Researcher: The target is a bacterial DUF4160 domain-containing protein: MFSSFDGVRIYIYPRDHNPAHFHAYYAEYEALINSRTLEIMVGELPGKQLKRVLKWAGLVQNELLDEFIRLQQL

The starting binder is: STEVVLSYLRQAYPTSRQAYRAAKRGDSSGTVDRLLREIAGFLQQAAAHDPDGNWADYARDTFGRAARRVDRALQ

Here is the predicted structure of the unmutated complex.
Amino acid sequence: MFSSFDGVRIYIYPRDHNPAHFHAYYAEYEALINSRTLEIMVGELPGKQLKRVLKWAGLVQNELLDEFIRLQQL
Amino acid sequence: STEVVLSYLRQAYPTSRQAYRAAKRGDSSGTVDRLLREIAGFLQQAAAHDPDGNWADYARDTFGRAARRVDRALQ
């Protein structure tokens, strides 16, 4: 688990593929979010949680990208 | 191409949410079954455009969870 806040769980997986992305889980909702554009690739989150995730992701965007790259090299 | 695969997965996900809501509302079993078949069709198209299987695990895990949610709502 990369981060957790407000019932949202953020994961970045090893041996994944481009484009760089992270997974966000909230209750029964799931979203795959592009780490460079911060757009949903697949899935959805409720509007409030999505806004919170995107605000957070904008603040830590370089860390999200660095972790994705690091994990693909394991 | 990844864009084509994602186009189908993007259609499958909201259809899975529609199936869940239909099951929760107590809609006819025919409605839920039709939505589940639509999801399967989108996943088949995604797989057809993903010869290297890059998205197979994601699709199986994500839509497997979705199917289990629908099943629980039907109970």

Modeller: Nothing here is measured in a lab; the structures and the effect of each edit are computed predictions.

Researcher: Binder I39, in helix 2, has no steady target contact, while loop residue N54 rests against target H17. Were the binder to carry I39A and N54R, how would it fare?

Modeller: Likely far worse than the starting design, which remains the parent. No reliable complex is predicted, so contacts cannot explain the drop. Trimming isoleucine to alanine might loosen the binder's own fold, but neither edit is isolated.

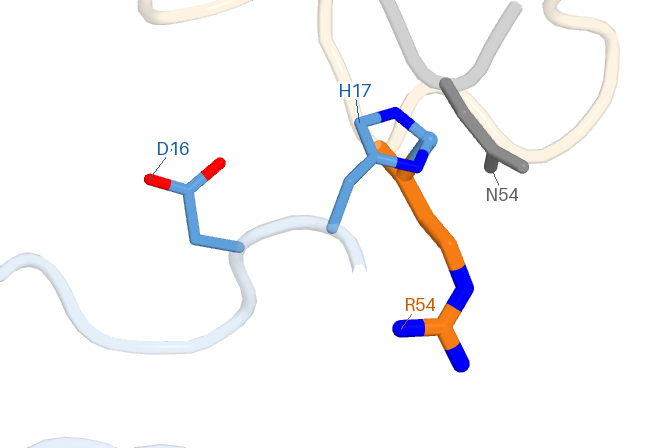
Binder N54R beside target D16 and H17, with the old side chain gray, the new one orange and target residues blue. Throughout, dashed lines are the polar contacts of just the one model drawn; the text goes by what most predictions agree on, which may be fewer bonds.

Researcher: Binder L9, in helix 1, touches target V42. R69, in helix 3, lies against target E28 and forms a salt bridge with E30. Briefly: L9M with R69E, and binding?

Modeller: Predicted to impair it severely. The mutant cannot be placed with confidence. Putting a negative charge beside two target glutamates plausibly turns attraction into repulsion, though L9M may contribute.

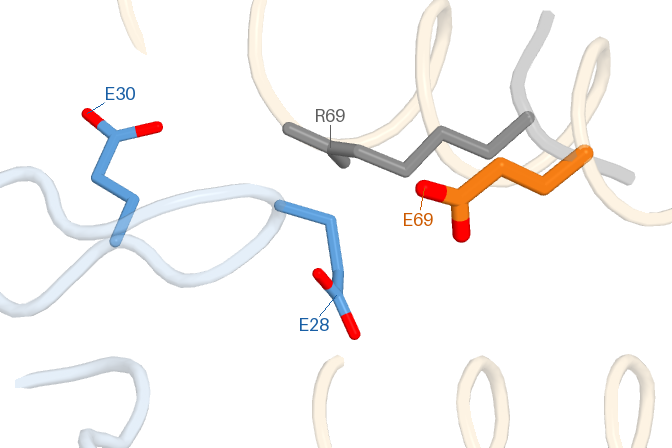
Binder R69E with target E28 and E30.

Researcher: Binder R17, in helix 1, pairs with target E28 and E44, and both touches and hydrogen-bonds to Y29. R65, in helix 3, forms a salt bridge with target E30. Should R17L and R65A go into affinity maturation?

Modeller: No; they seem to undermine predicted binding badly. No dependable arrangement emerges. Removing two positive charges from this acidic patch may cost too much at once.

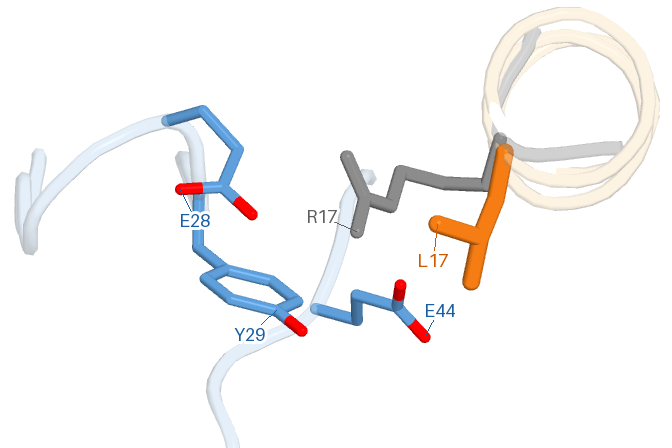
Binder R17L overlaid on the parent's pose, with target E28, Y29 and E44.

Researcher: Binder T2, in helix 1, and I39 and A40, in helix 2, lack stable target contacts. How would a mutant with T2D, I39A and A40D fare?

Modeller: Likely worse than the parent. Binder D2 grazes target N18 and Y20 gains contact with target E28, but L6 loses its packing against target M41, and Y58 against target H23. Both mutants containing I39A fall behind, hinting that the isoleucine supports the fold.

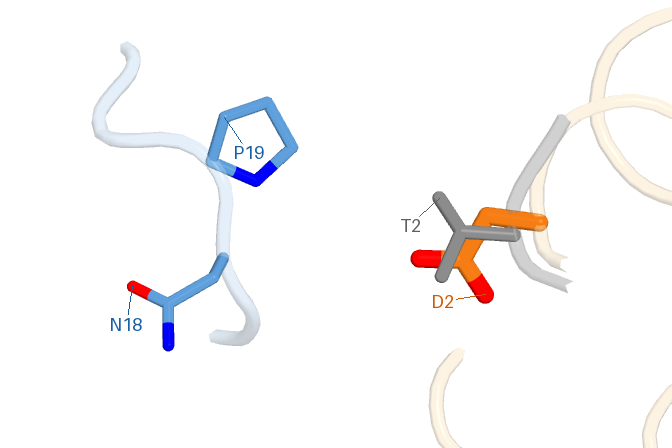
Binder T2D near target N18 and P19.

Researcher: What do R17M, Q18E and N54R do to binding? Binder R17 engages target E28, Y29 and E44, its helix 1 neighbour Q18 has no steady partner, and N54 meets target H17.

Modeller: They are predicted to improve it, and this mutant becomes the parent. M17 gives up the salt bridges and hydrogen bond but still lies against target Y29, as suits a flexible, nonpolar side chain beside a ring. E18 makes no lasting contact, and R54 only brushes target H17. Binder Y13 and Y20 gain packing against target E30 and E28, respectively. No single edit earns the credit, but arginine at 17 appears dispensable, and N54R is tolerable in this company.

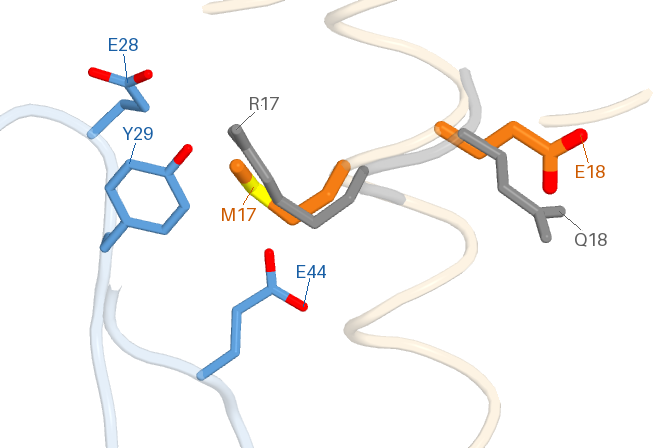
Binder R17M and Q18E with target E28, Y29 and E44.

Researcher: Binder L9 touches target V42, and Y58, in helix 3, sits against target H23, L32 and V42. Should L9Y and Y58I go forward?

Modeller: No; they are expected to weaken binding greatly. The complex is too uncertain to read contacts from. Tyrosine might crowd position 9, while the shorter, branched isoleucine may not span the surface that Y58 covers.

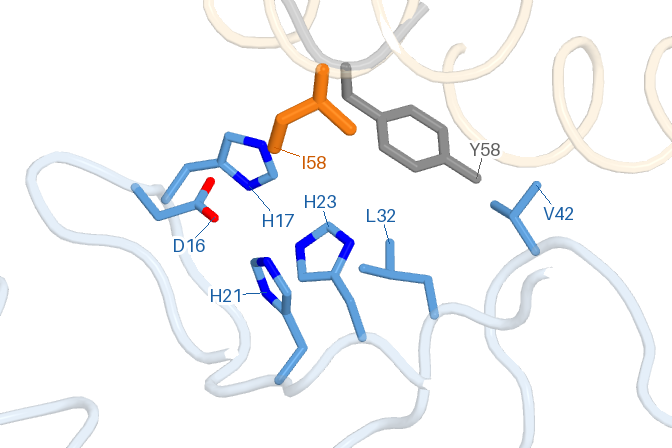
Binder Y58I overlaid on the parent's pose, with target residues including H23, L32 and V42.

Researcher: Neither binder P14, in helix 1, nor D61, in helix 3, consistently touches the target. Were the binder to carry P14S and D61N, how would it compare?

Modeller: Likely better than the parent, so both are kept. Neither new residue engages the target, and binder R10 loses its packing against target M41, so contacts don't explain the gain. Replacing proline, which lacks a backbone NH, might let helix 1 form more regularly.

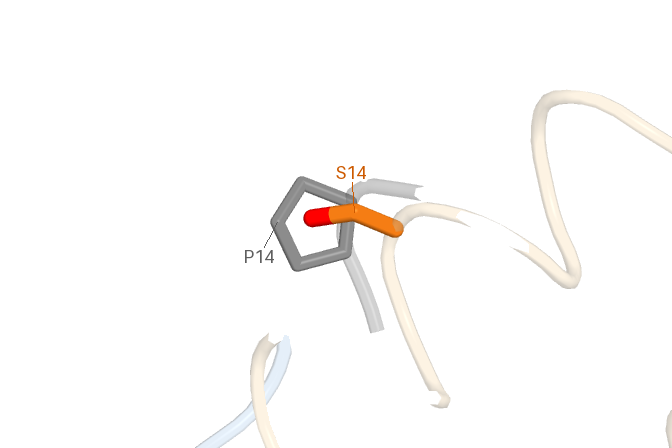
Binder P14S, with no target residue close enough to draw.

Researcher: Binder V32 and L36, both in helix 2, have no steady target partners. Briefly: V32I with L36R, and binding?

Modeller: Predicted to improve it, making this the parent. Both positions remain off the interface, while binder R54 gains a hydrogen bond to the backbone of target N18. Any benefit is presumably indirect, perhaps through how the helices settle together.

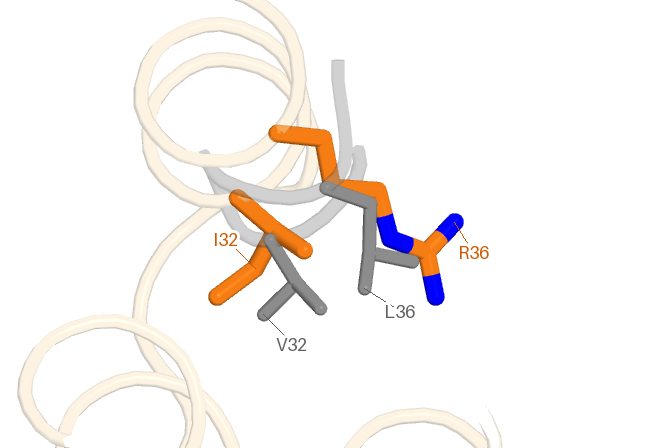
Binder V32I and L36R, with no target residue in drawing range.

Researcher: Binder W55, in helix 3, covers target H17, L32 and M41. R69 touches target E28, hydrogen-bonds to its backbone and pairs with E30. Should W55N and R69K go into affinity maturation?

Modeller: No; they seem to reduce modelled binding. N55 holds none of tryptophan's contacts, and K69 keeps those with target E28 but loses the salt bridge. Binder L9, R10 and Y13 gain some packing, yet Y13 and R54 lose their hydrogen bonds to the target backbone, and Y58 leaves target V42. A small amide probably cannot replace the broad ring, and lysine may bridge two partners less well than arginine.

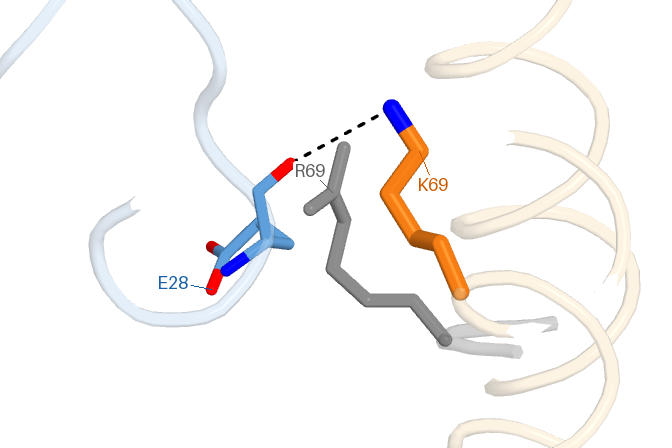
Binder R69K beside target E28, with the parent overlaid on the mutant's pose.

Researcher: Binder Y20, in helix 1, leans on target E28, and R54 bonds to the backbone of target N18. How would the binder fare with Y20I and R54L?

Modeller: Likely far worse than the parent. I20 loses touch with the target, and L54, whose side chain cannot hydrogen-bond, just skims target H17. Binder K24 and T62 pick up polar contacts with target E28 and E30, but Y58 loses target H23 and R69 its salt bridge. Together the edits seem to shift the interface unfavorably.

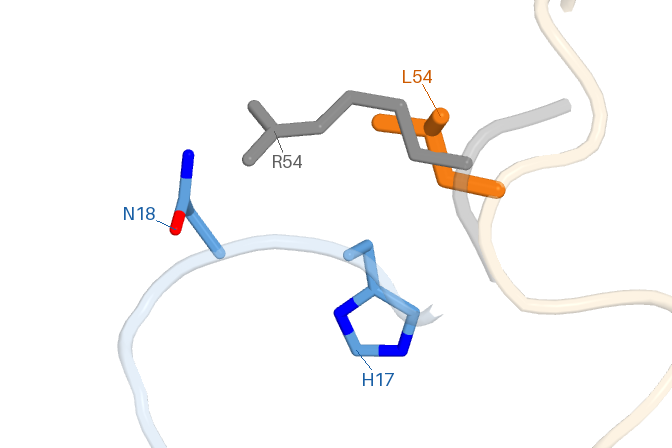
Binder R54L with target H17 and N18.

Researcher: Binder S29, in helix 2, and A59, in helix 3, make no lasting target contact. What do S29A and A59S do to binding?

Modeller: No clear effect is predicted, and the parent stays. Neither new residue engages the target. Binder R54 loses its hydrogen bond to target N18, suggesting that this bond is not essential.

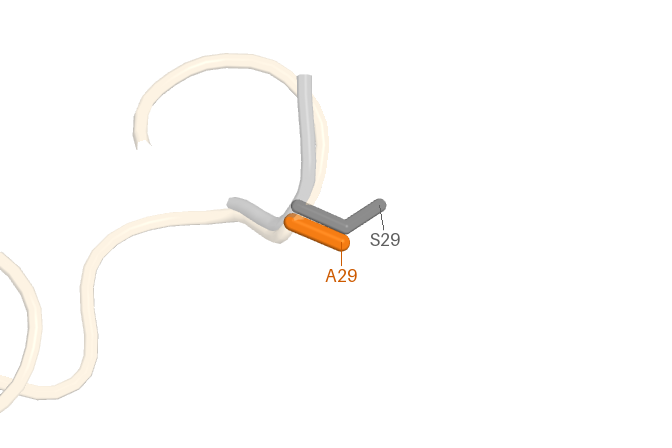
Binder S29A, with no target residue near enough to show.

Researcher: Should A59S go forward paired with A40D instead? Neither binder alanine has a steady target partner.

Modeller: Optional; predicted binding seems unaffected, so the parent is unchanged. D40 and S59 stay off the interface. Binder Y13 gains packing against target E30, and the R54 hydrogen bond again disappears. Both sites seem to tolerate these polar replacements.

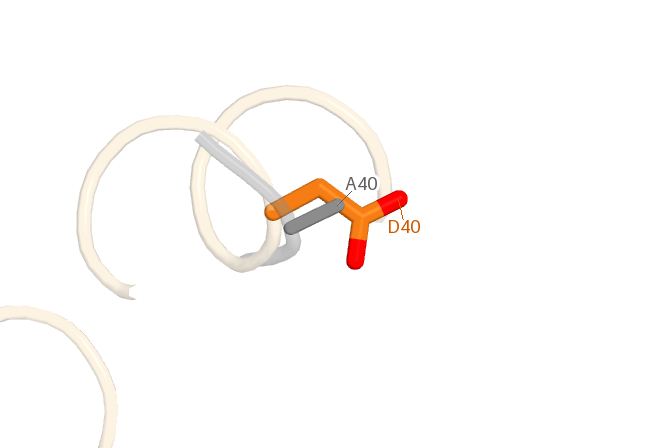
Binder A40D, with no target residue close enough to draw.

Researcher: Binder Y20 touches target E28, and Y58 spans target H23, L32 and V42. Were the binder to carry Y20W and Y58Q, how would it fare?

Modeller: Likely far worse than the parent, despite new contacts. W20 reaches target E28 and Y29, while Q58 hydrogen-bonds to target H17 and touches L32. Binder R21 and R72 even gain salt bridges to target E44 and E28. But position 58 gives up target H23 and V42, W55 loses target L32, and R54 loses its hydrogen bond. Added polar contacts apparently cannot repay the lost aromatic packing, though W20 may share the blame.

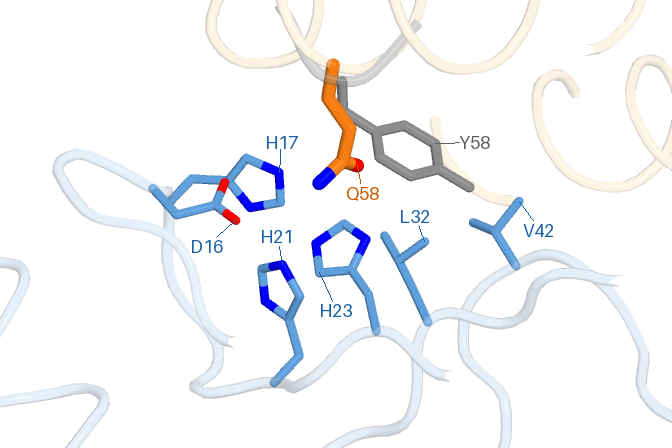
Binder Y58Q with target residues including H17, H23, L32 and V42.

Researcher: Binder Y13, in helix 1, lies over target G43 and E44 and hydrogen-bonds to the backbone of E30. Y58 covers target H23, L32 and V42. Briefly: Y13N with Y58R, and binding?

Modeller: Predicted to impair it sharply. No trustworthy placement is found. Asparagine is probably too short to do tyrosine's job, and arginine brings a charge to a largely nonpolar patch; either could be responsible.

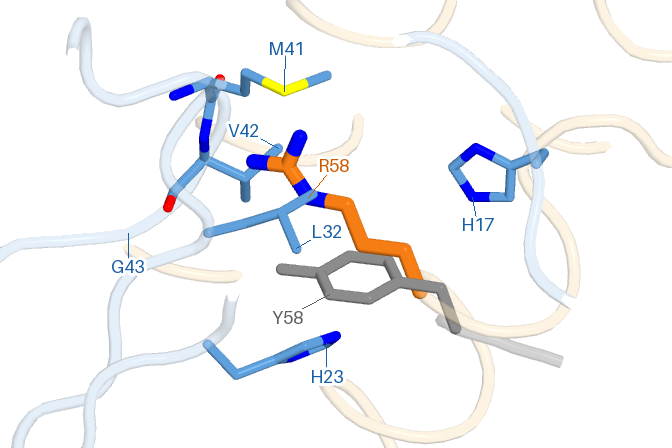
Binder Y58R overlaid on the parent's pose, with target residues including H23, L32 and V42.

Researcher: Binder L6, in helix 1, only brushes target M41 and V42, while Y13 meets target E30, G43 and E44. Should L6A and Y13D go into affinity maturation?

Modeller: No; they seem to undermine computed binding heavily. The binder's position becomes uncertain. Y13D removes a ring and puts a negative charge among target glutamates, making it the likelier cause, although L6A cannot be excluded.

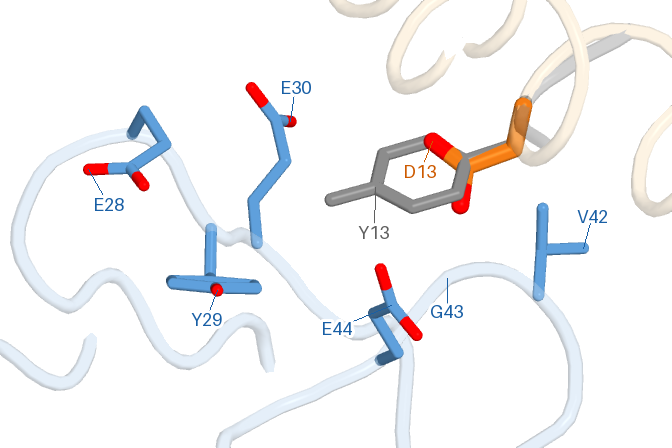
Binder Y13D overlaid on the parent's pose, with target residues including E30, G43 and E44.

Researcher: Binder E18 and N61 have no stable target contacts. How would it fare with E18Q and N61D, which restore the starting residues?

Modeller: Likely on par with the parent, which is retained. Neither restored residue engages the target, though binder Y13 gains packing against target E30. This suggests that the earlier gains owe more to P14S and to R17M or N54R than to their companion edits.

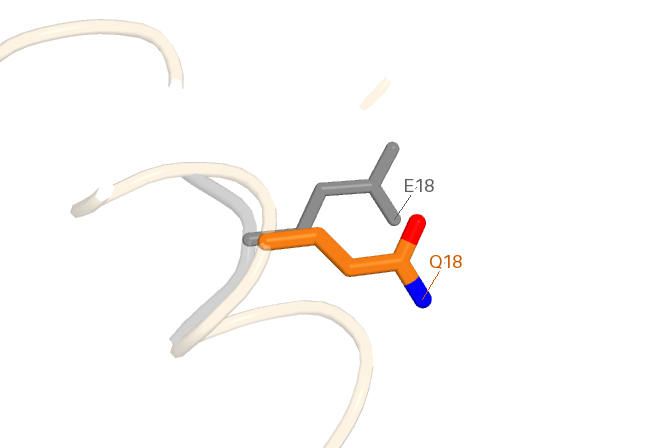
Binder E18Q, with no target residue in drawing range.

Researcher: Which design is best overall?

Modeller: The one carrying P14S, R17M, Q18E, V32I, L36R, N54R and D61N. It is predicted to fare far better than the start, with a confidently modelled interface. Its sequence is: STEVVLSYLRQAYSTSMEAYRAAKRGDSSGTIDRLRREIAGFLQQAAAHDPDGRWADYARNTFGRAARRVDRALQ

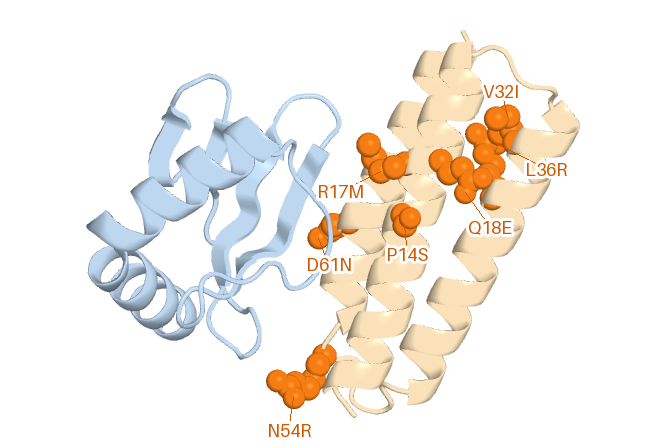
The final complex, with the target pale blue, the binder pale orange and side chains that differ from the start as orange spheres.

Researcher: What does this target want from a binder?

Modeller: The predictions favor aromatic packing flanked by positive charge, though edits made in groups leave each residue's role an inference. On binder helix 3, they favor the large rings of W55 and Y58 over target H17, H23, L32, M41 and V42, with R65 and R69 pairing with target E30.

On helix 1, they favor Y13 lying over target G43 and E44 and bonding to the backbone of E30, nonpolar L9 and M17 against target V42 and Y29, and Y20 against target E28. Binder R10 and loop residue R54 add hydrogen bonds to the target backbone at M41 and N18, although the latter bond looks optional. Away from the interface, they lean toward keeping I39, replacing P14 with serine and taking I32 with R36.

They argue against acidic side chains facing the target's glutamates, stripping several arginines from that face, and trading the interface rings for smaller or charged side chains, even when new salt bridges appear elsewhere.